# Substitutions in a minibinder against a Bacteroidota response regulatory domain

The target is a response regulatory domain-containing protein from Bacteroidota, and the sequence used may be one domain of it.

Target sequence: MDTGNKPHKNSIAFINDKSPLIDIICNDLTASGIEILFRSENIQDGLTQLSALTELPKAIIIDLNFEDKNVLAQVRELKAKYPSIRLIGYGDIDDTDETVQALTEIGIKSYLPIGSDADDFKRVIEKV

The site centres on a hydrophobic helical patch formed by target P20, L21 and I24. Neighbouring loops contribute the nonpolar target I114, the backbone of target G115, and the polar side chains of target D17, N65 and D117.

The binder is a helical miniprotein of 64 residues. Starting sequence: MMRRLRRFIDQRLRKHGYTPKAFRQIVNLLVYFRNQARKAGDEESIRQIEELFVELAAAVRAAQ

Folding the sequences together gives this model.
């Protein structure tokens, strides 16, 4: 049973390709009081980092630019192991895409489009 | 803004070459900075960023 650590207020993690854009967003979020517990380049590294945490992040931002055909299985595993963590998708979302539909059914309930800034991220993170 | 944006673009092209990965990261940068320019009412930056979109489209075609 997941007794659910209470999420750290305004704490998140990122699973994303390293890029200067995400650096900018992360710096702005930190400046606005949001704590970033870890950044990882893939879901498997993210699962490893999650297993080492005493307090879990409130949400995980997942960069949907992954072209890995295993992304559905990996997101499913993440949601199954950590059902209390809200999964937020980031990317150029096409609602008609079968992969996007499957991710939504797995549990990604919030999406942030390319071009989102820290204020947009904060609004989605704080809606939990 | 524009000097930072052009530096990021150059760095992506140097790191990854003229590849789909570089182009995707550059598109994401262009969209983000255009949104920032729109919020600031910076019409000159908007114009320059739109020119960069056209240049990127040409570069993508040339790399095929």
């Amino acid at each position: 049973m997941d007794t659910g650590n209470k999420p750290h207020k305004n704490s998140i993690a990122f699973i994303n390709d390293k890029s200067p854009l995400i650096d900018i967003i992360c710096n702005d979020l930190t400046a606005s009081g949001i704590e970033i517990l870890f950044r990882s380049e893939n879901i498997q590294d993210g699962l490893t980092q999650l297993s080492a945490l005493t307090e879990l992040p409130k949400a995980i931002i997942i960069d949907l630019n992954f072209e890995d055909k295993n992304v559905l299985a990996q997101v499913r595993e993440l949601k199954a192991k950590y059902p209390s963590i809200r999964l937020i998708g980031y990317g150029d979302i096409d609602d008609t895409d079968e992969t996007v539909q499957a991710l939504t059914e797995i549990g990604i309930k919030s999406y942030l489009p390319i071009g989102s800034d820290a204020d947009d991220f904060k609004r989605v993170i704080e809606k939990v | 803004m524009m000097r930072r944006l052009r530096r990021f673009i150059d760095q992506r092209l140097r790191k990854h070459g003229y590849t789909p990965k570089a182009f995707r990261q550059i598109v994401n940068l262009l969209v983000y900075f255009r949104n920032q320019a729109r919020k600031a009412g910076d019409e000159e930056s908007i114009r320059q960023i739109e020119e960069l979109f056209v240049e990127l489209a040409a570069a993508v075609r040339a790399a095929q």

Binder helix 1 rests F8 and R12 on the patch. Helix 2 supplies the rest of the interface, running from a salt bridge between K21 and target D17 to another between K39 and target D117. Throughout, residues belong to the binder unless labelled as the target's.

All structures and outcomes here come from a structure prediction model, so real binding may differ. Each round modifies the incumbent, the best design so far.

## Round 1: R12->K + Q25->M

R12->K + Q25->M comes out far behind the starting design in the prediction. Beforehand, R12 lies against target P20 and Q25 grazes target D17, K18 and S19. The variant has no reliable placement. Methionine may suit that polar loop poorly, but the two effects cannot be separated.

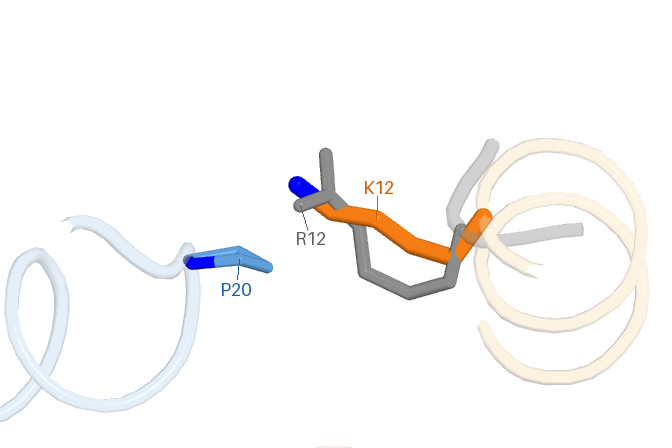
R12->K near target P20, overlaid on the earlier pose, with the old side chain gray, the new one orange and target residues blue. Here and below, any dashes link polar atoms that lie close in one sampled model; the text follows the consensus of the predictions, so the two can differ.

## Round 2: R12->I + N28->V

R12->I + N28->V is about level by the score, and the starting design stays. The binder docks differently: position 12 moves from target P20 to target I114, while position 28 leaves target I114 for target P20, L21 and I24. The added nonpolar surface may support this alternative arrangement.

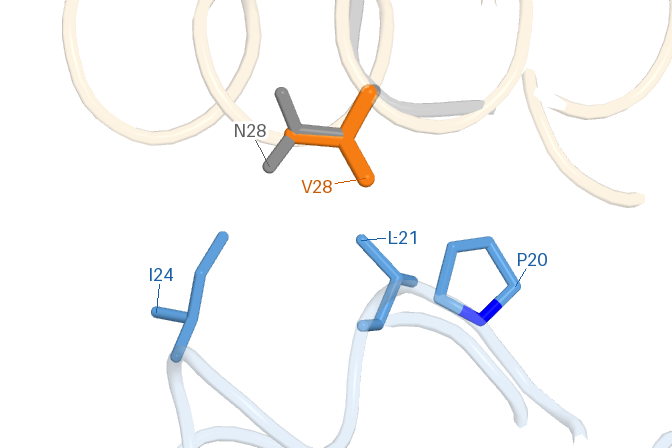
N28->V with target P20, L21 and I24, the old binder overlaid on the new pose.

## Round 3: K21->R

By the score, K21->R is inferior to the incumbent. K21 forms a salt bridge with target D17, and although arginine keeps the charge, the model cannot place the variant with confidence. The contacts do not explain why.

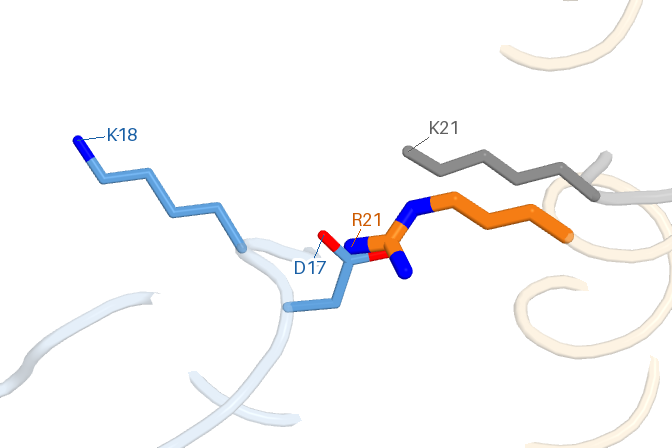
K21->R near target D17 and K18, overlaid on the earlier pose.

## Round 4: Q25->Y + V31->S + Y32->N

The prediction puts Q25->Y + V31->S + Y32->N far behind. In the incumbent, V31 covers target I114 and Y32 spans target L21, I24 and D117. No dependable pose emerges, plausibly because small polar residues remove that cover, though tyrosine at 25 could also crowd the loop around target S19.

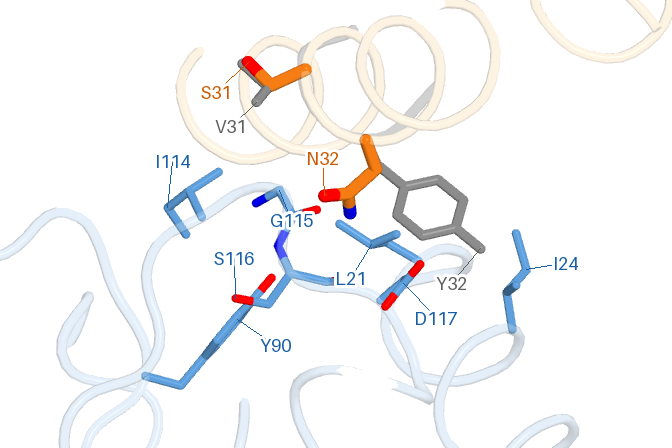
Y32->N and V31->S near target L21, I24, I114 and D117, overlaid on the earlier pose.

## Round 5: R12->V + K21->R

R12->V + K21->R is far superior by the score and becomes the incumbent. V12 keeps the contact with target P20, and R21 keeps the salt bridge to target D17. The unchanged Q25 now hydrogen bonds to target D17 and rests against target S19.

Since K21->R alone falls behind, R12->V makes the difference, at least alongside R21. A compact nonpolar side chain probably fits the proline ring better than a long charged one, letting neighbouring residues settle.

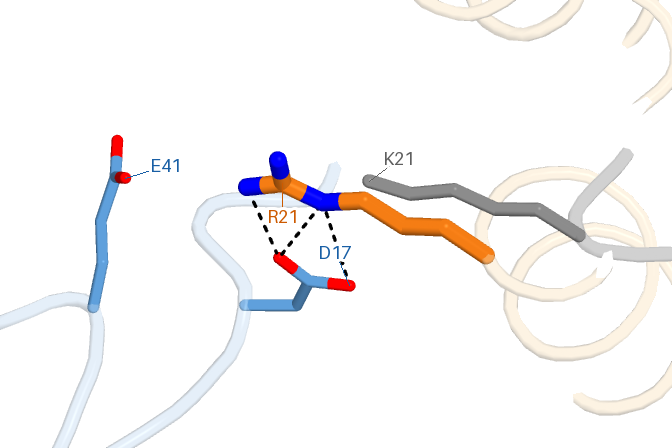
K21->R with target D17 and E41.

## Round 6: R4->K + K15->H + Y32->F

R4->K + K15->H + Y32->F falls far behind the new incumbent in the prediction. R4 and K15 only brush the target, whereas Y32 contacts target L21, I24, I25 and D117. The variant's placement is uncertain. Loss of the tyrosine hydroxyl is a reasonable suspect, but it is not tested alone.

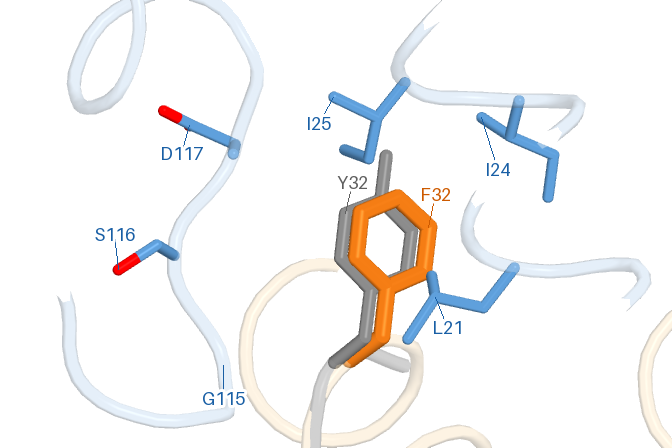
Y32->F near target L21, I24, I25 and D117, overlaid on the earlier pose.

## Round 7: Q11->V + L29->W

With Q11->V + L29->W, the design is far inferior by the score. Q11 scarcely reaches target P20, while L29 sits against target L21 in the middle of the interface. The model finds no convincing pose, perhaps because tryptophan is too large for the space leucine fills.

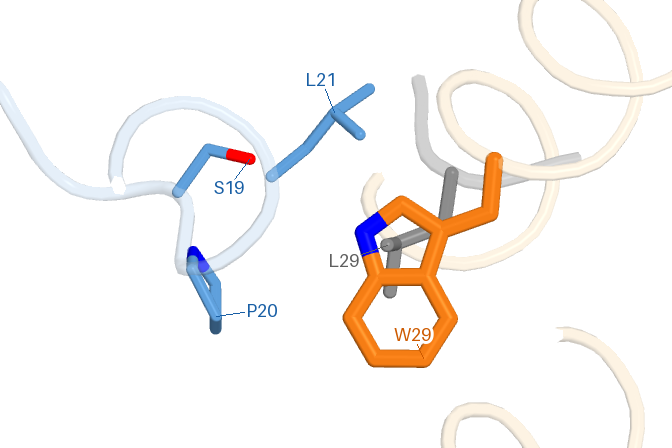
L29->W with target S19, P20 and L21.

## Round 8: F8->M

F8->M comes out ahead in the prediction and is carried forward. Methionine contacts target P20 and I24 as phenylalanine does, and Q25 gains a hydrogen bond to the backbone of target K18. A flexible chain may follow this surface better than a rigid ring, allowing a closer fit nearby.

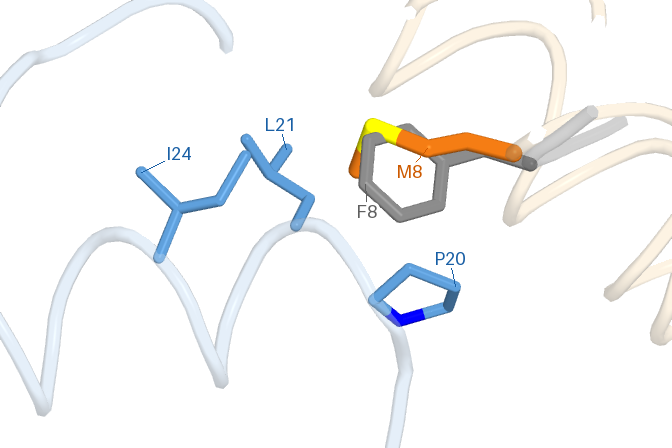
F8->M with target P20, L21 and I24.

## Round 9: R21->I + Y32->I + K39->M

R21->I + Y32->I + K39->M is far inferior by the score. The salt bridges to target D17 and D117 disappear, along with the tyrosine's contacts to target L21 and D117. The binder adopts another pose in which none of the new residues holds a steady contact, suggesting that the original ones help set its orientation.

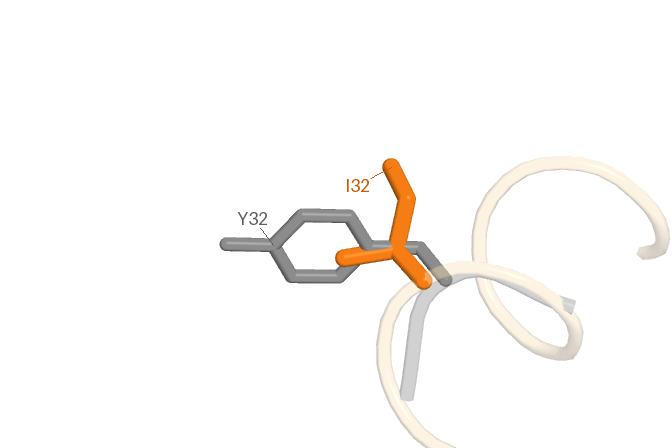
Y32->I, the old binder overlaid on the new pose, with no target residue near enough to draw.

## Round 10: Q11->W + K39->Q

In the prediction, Q11->W + K39->Q lands far behind, and its pose is unresolved. Neutral glutamine cannot replace the salt bridge from K39 to target D117, and tryptophan adds bulk where Q11 now meets target P20. Either could be responsible.

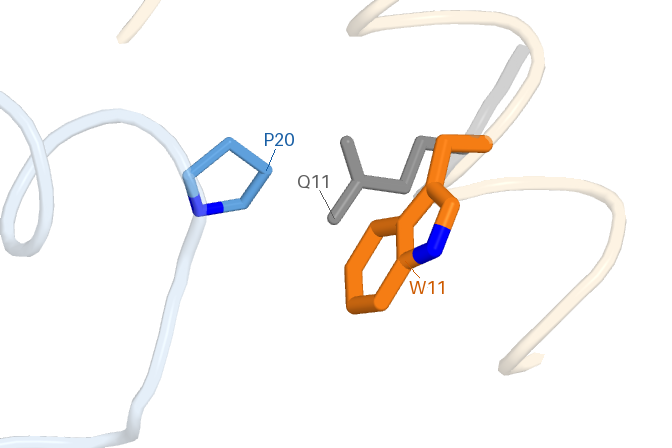
Q11->W near target P20, overlaid on the earlier pose.

## Round 11: Q25->H

Q25->H is inferior by the score. Histidine retains a hydrogen bond to target D17 and contact with target S19, but loses the bond to the backbone of target K18. Glutamine's flexible amide seems better able to reach both partners than a ring.

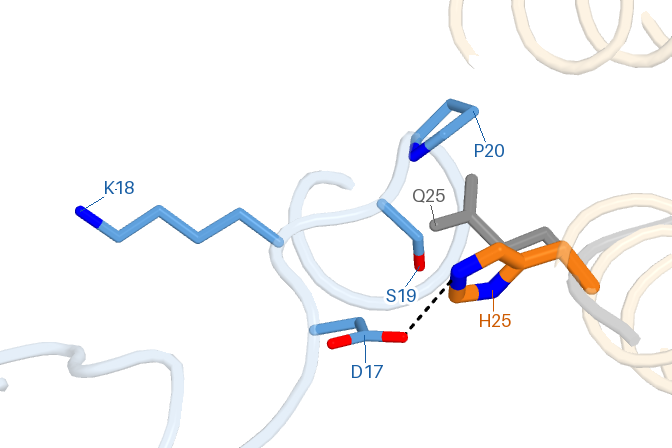
Q25->H with target D17, K18, S19 and P20.

## Round 12: Q11->F + Q25->N

Q11->F + Q25->N comes out behind in the prediction. F11 maintains contact with target P20. N25 hydrogen bonds to target S19 in place of target D17 and K18, which suggests that an amide one carbon shorter cannot reach the same partners.

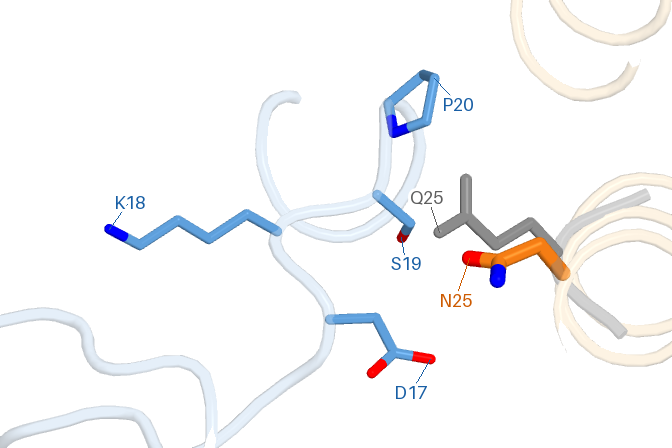
Q25->N with target D17, K18, S19 and P20.

## Round 13: M8->L + N28->F + N35->K

M8->L + N28->F + N35->K roughly ties with the incumbent by the score and is not kept. L8 touches target P20 but loses target I24. F28 extends from target I114 to target L21, Y90 and G91, while K35 trades the backbone hydrogen bond at target G115 for a salt bridge with target D120. Gains and losses may cancel.

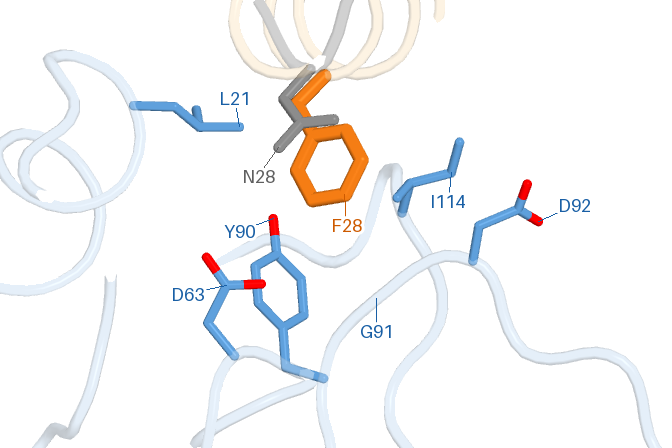
N28->F with target L21, Y90, G91 and I114.

## Round 14: V12->L + V31->L

By the score, V12->L + V31->L is far inferior. Position 12 still meets target P20 and position 31 still meets target I114, so the contacts leave the drop unexplained. One or both of the longer side chains may hold the helices too far from the surface.

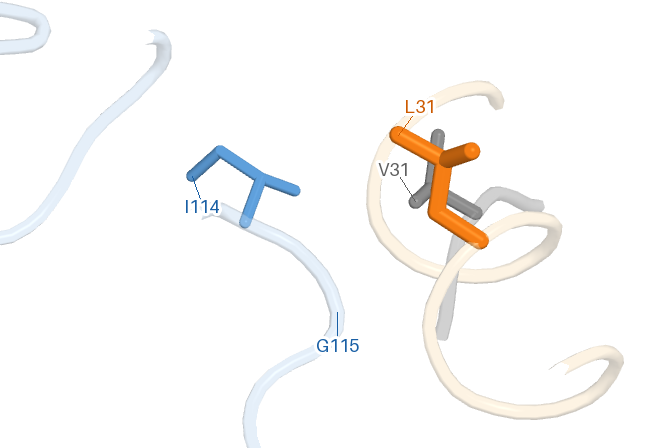
V31->L with target I114 and G115.

## Round 15: Q11->E

Q11->E leaves the prediction essentially unchanged, and Q11 stays. Contact with target P20 becomes marginal with glutamate, suggesting that this peripheral contact contributes little.

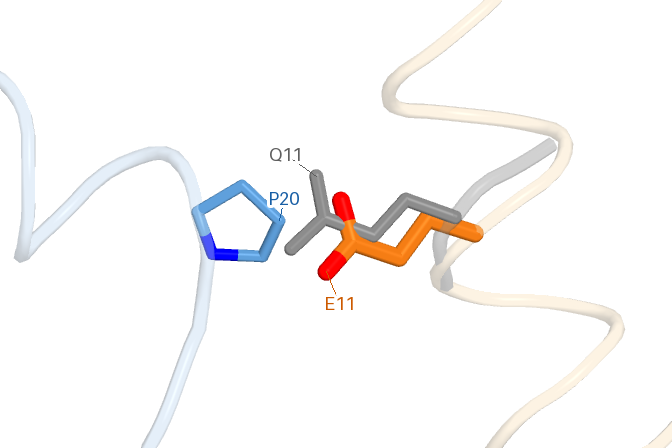
Q11->E with target P20.

## Round 16: M8->V

The prediction places M8->V behind the incumbent. Valine keeps target P20 but loses target I24, and Q25 loses its hydrogen bond to the backbone of target K18. A short, branched side chain probably fills this space less well, with effects that spread to helix 2.

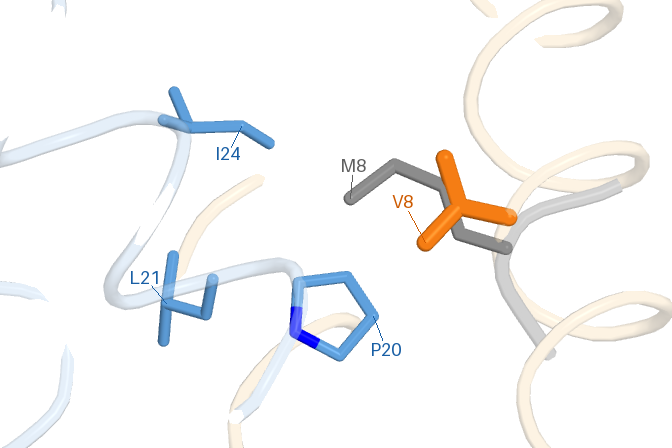
M8->V with target P20, L21 and I24.

## Round 17: K15->D + N28->W + K39->N

K15->D + N28->W + K39->N is inferior by the score. W28 keeps target I114 and adds target L21, Y90 and G91. D15 and H16 settle against target K18, with H16 hydrogen bonding to its backbone. However, the salt bridge to target D117 and the bond from Q25 to target D17 are lost, and these may outweigh the added contacts.

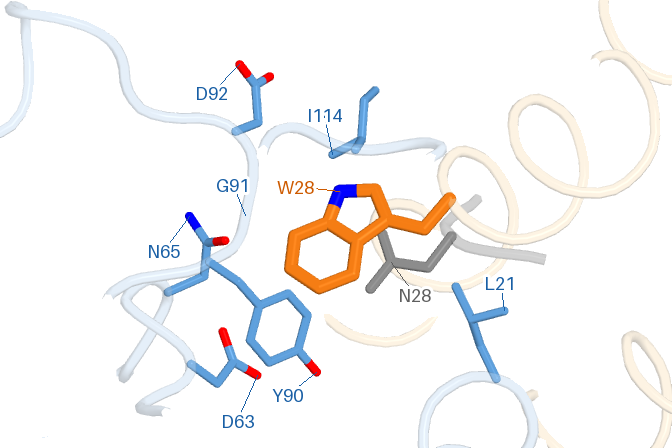
N28->W with target L21, Y90, G91 and I114.

## Round 18: F33->Y + N35->H

F33->Y + N35->H comes out far behind in the prediction. The binder is repositioned: residue 33 moves from target I24 to target I114, and residue 35 leaves the backbone of target G115 for target D17 and S19. A hydroxyl beside the hydrophobic patch, or a ring replacing the small amide, may disfavor the original pose.

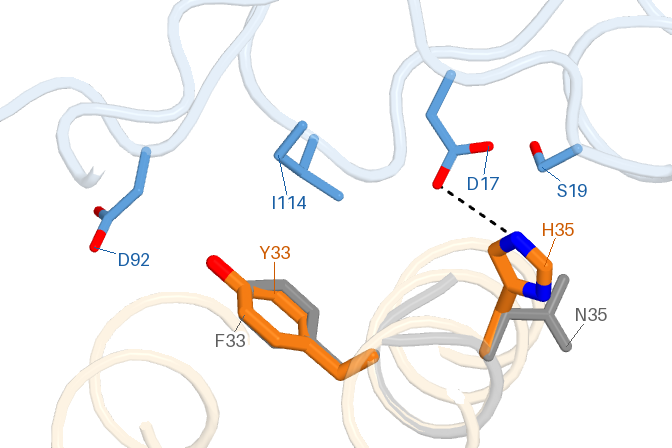
N35->H and F33->Y with target D17, S19, D92 and I114, the old binder overlaid on the new pose.

## Round 19: R4->E + V27->Y + S45->A

R4->E + V27->Y + S45->A is superior by the score, and all three are kept. E4 gives up the contact with target I24, Y27 just grazes target D92 and I114 where valine has no steady contact, and position 45 on helix 3 stays off the interface. These contacts explain little. Alanine may stabilize its helix, but no single substitution can be credited.

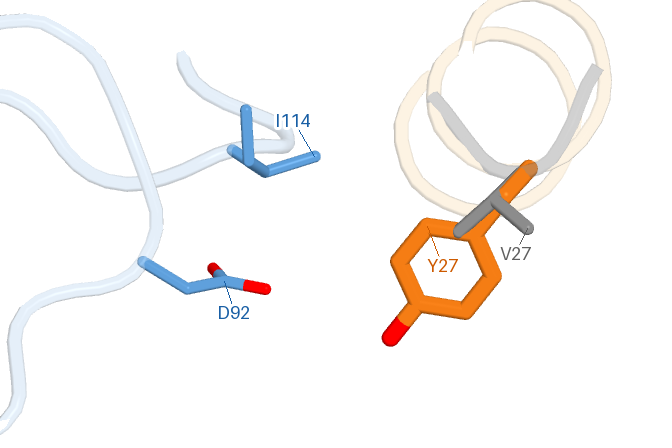
V27->Y with target D92 and I114.

## The resulting design

The best design is the round 19 variant, which carries R4->E + F8->M + R12->V + K21->R + V27->Y + S45->A. It comes out far ahead of the start in the prediction, with a confidently modelled interface.

Final sequence: MMRELRRMIDQVLRKHGYTPRAFRQIYNLLVYFRNQARKAGDEEAIRQIEELFVELAAAVRAAQ

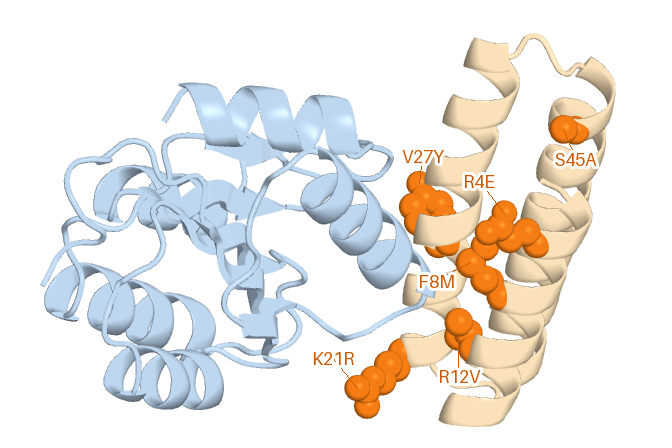
The whole final complex, with the target pale blue, the binder pale orange and side chains that differ from the start as orange spheres.

## What the predictions favor for this target

The predictions favor a closely fitted hydrophobic centre. On helix 1, this means flexible M8 across target P20 and I24, and compact V12 on target P20. On helix 2, L29 and Y32 cover target L21, F33 meets target I24, and N28 and V31 lie against target I114.

Around that centre, they favor polar side chains of suitable reach and charge. Q25 hydrogen bonds to target D17 and the backbone of target K18, and N35 to the backbone of target G115. Positive residues meet the acidic rim: R21 pairs with target D17 and E41, R24 with target E67, and K39 with target D117.

Single substitutions argue against valine at 8, histidine at 25, and arginine at 21 while R12 remains. Combined substitutions suggest, less firmly, avoiding replacement of Y32, loss of the charge at 39, extra bulk at 29, leucines at 12 and 31, and tyrosine at 33 with histidine at 35. Aromatic residues at 28 reach more of the target, yet neither variant carrying one comes out ahead, so a wider contact area alone does not ensure better predicted binding.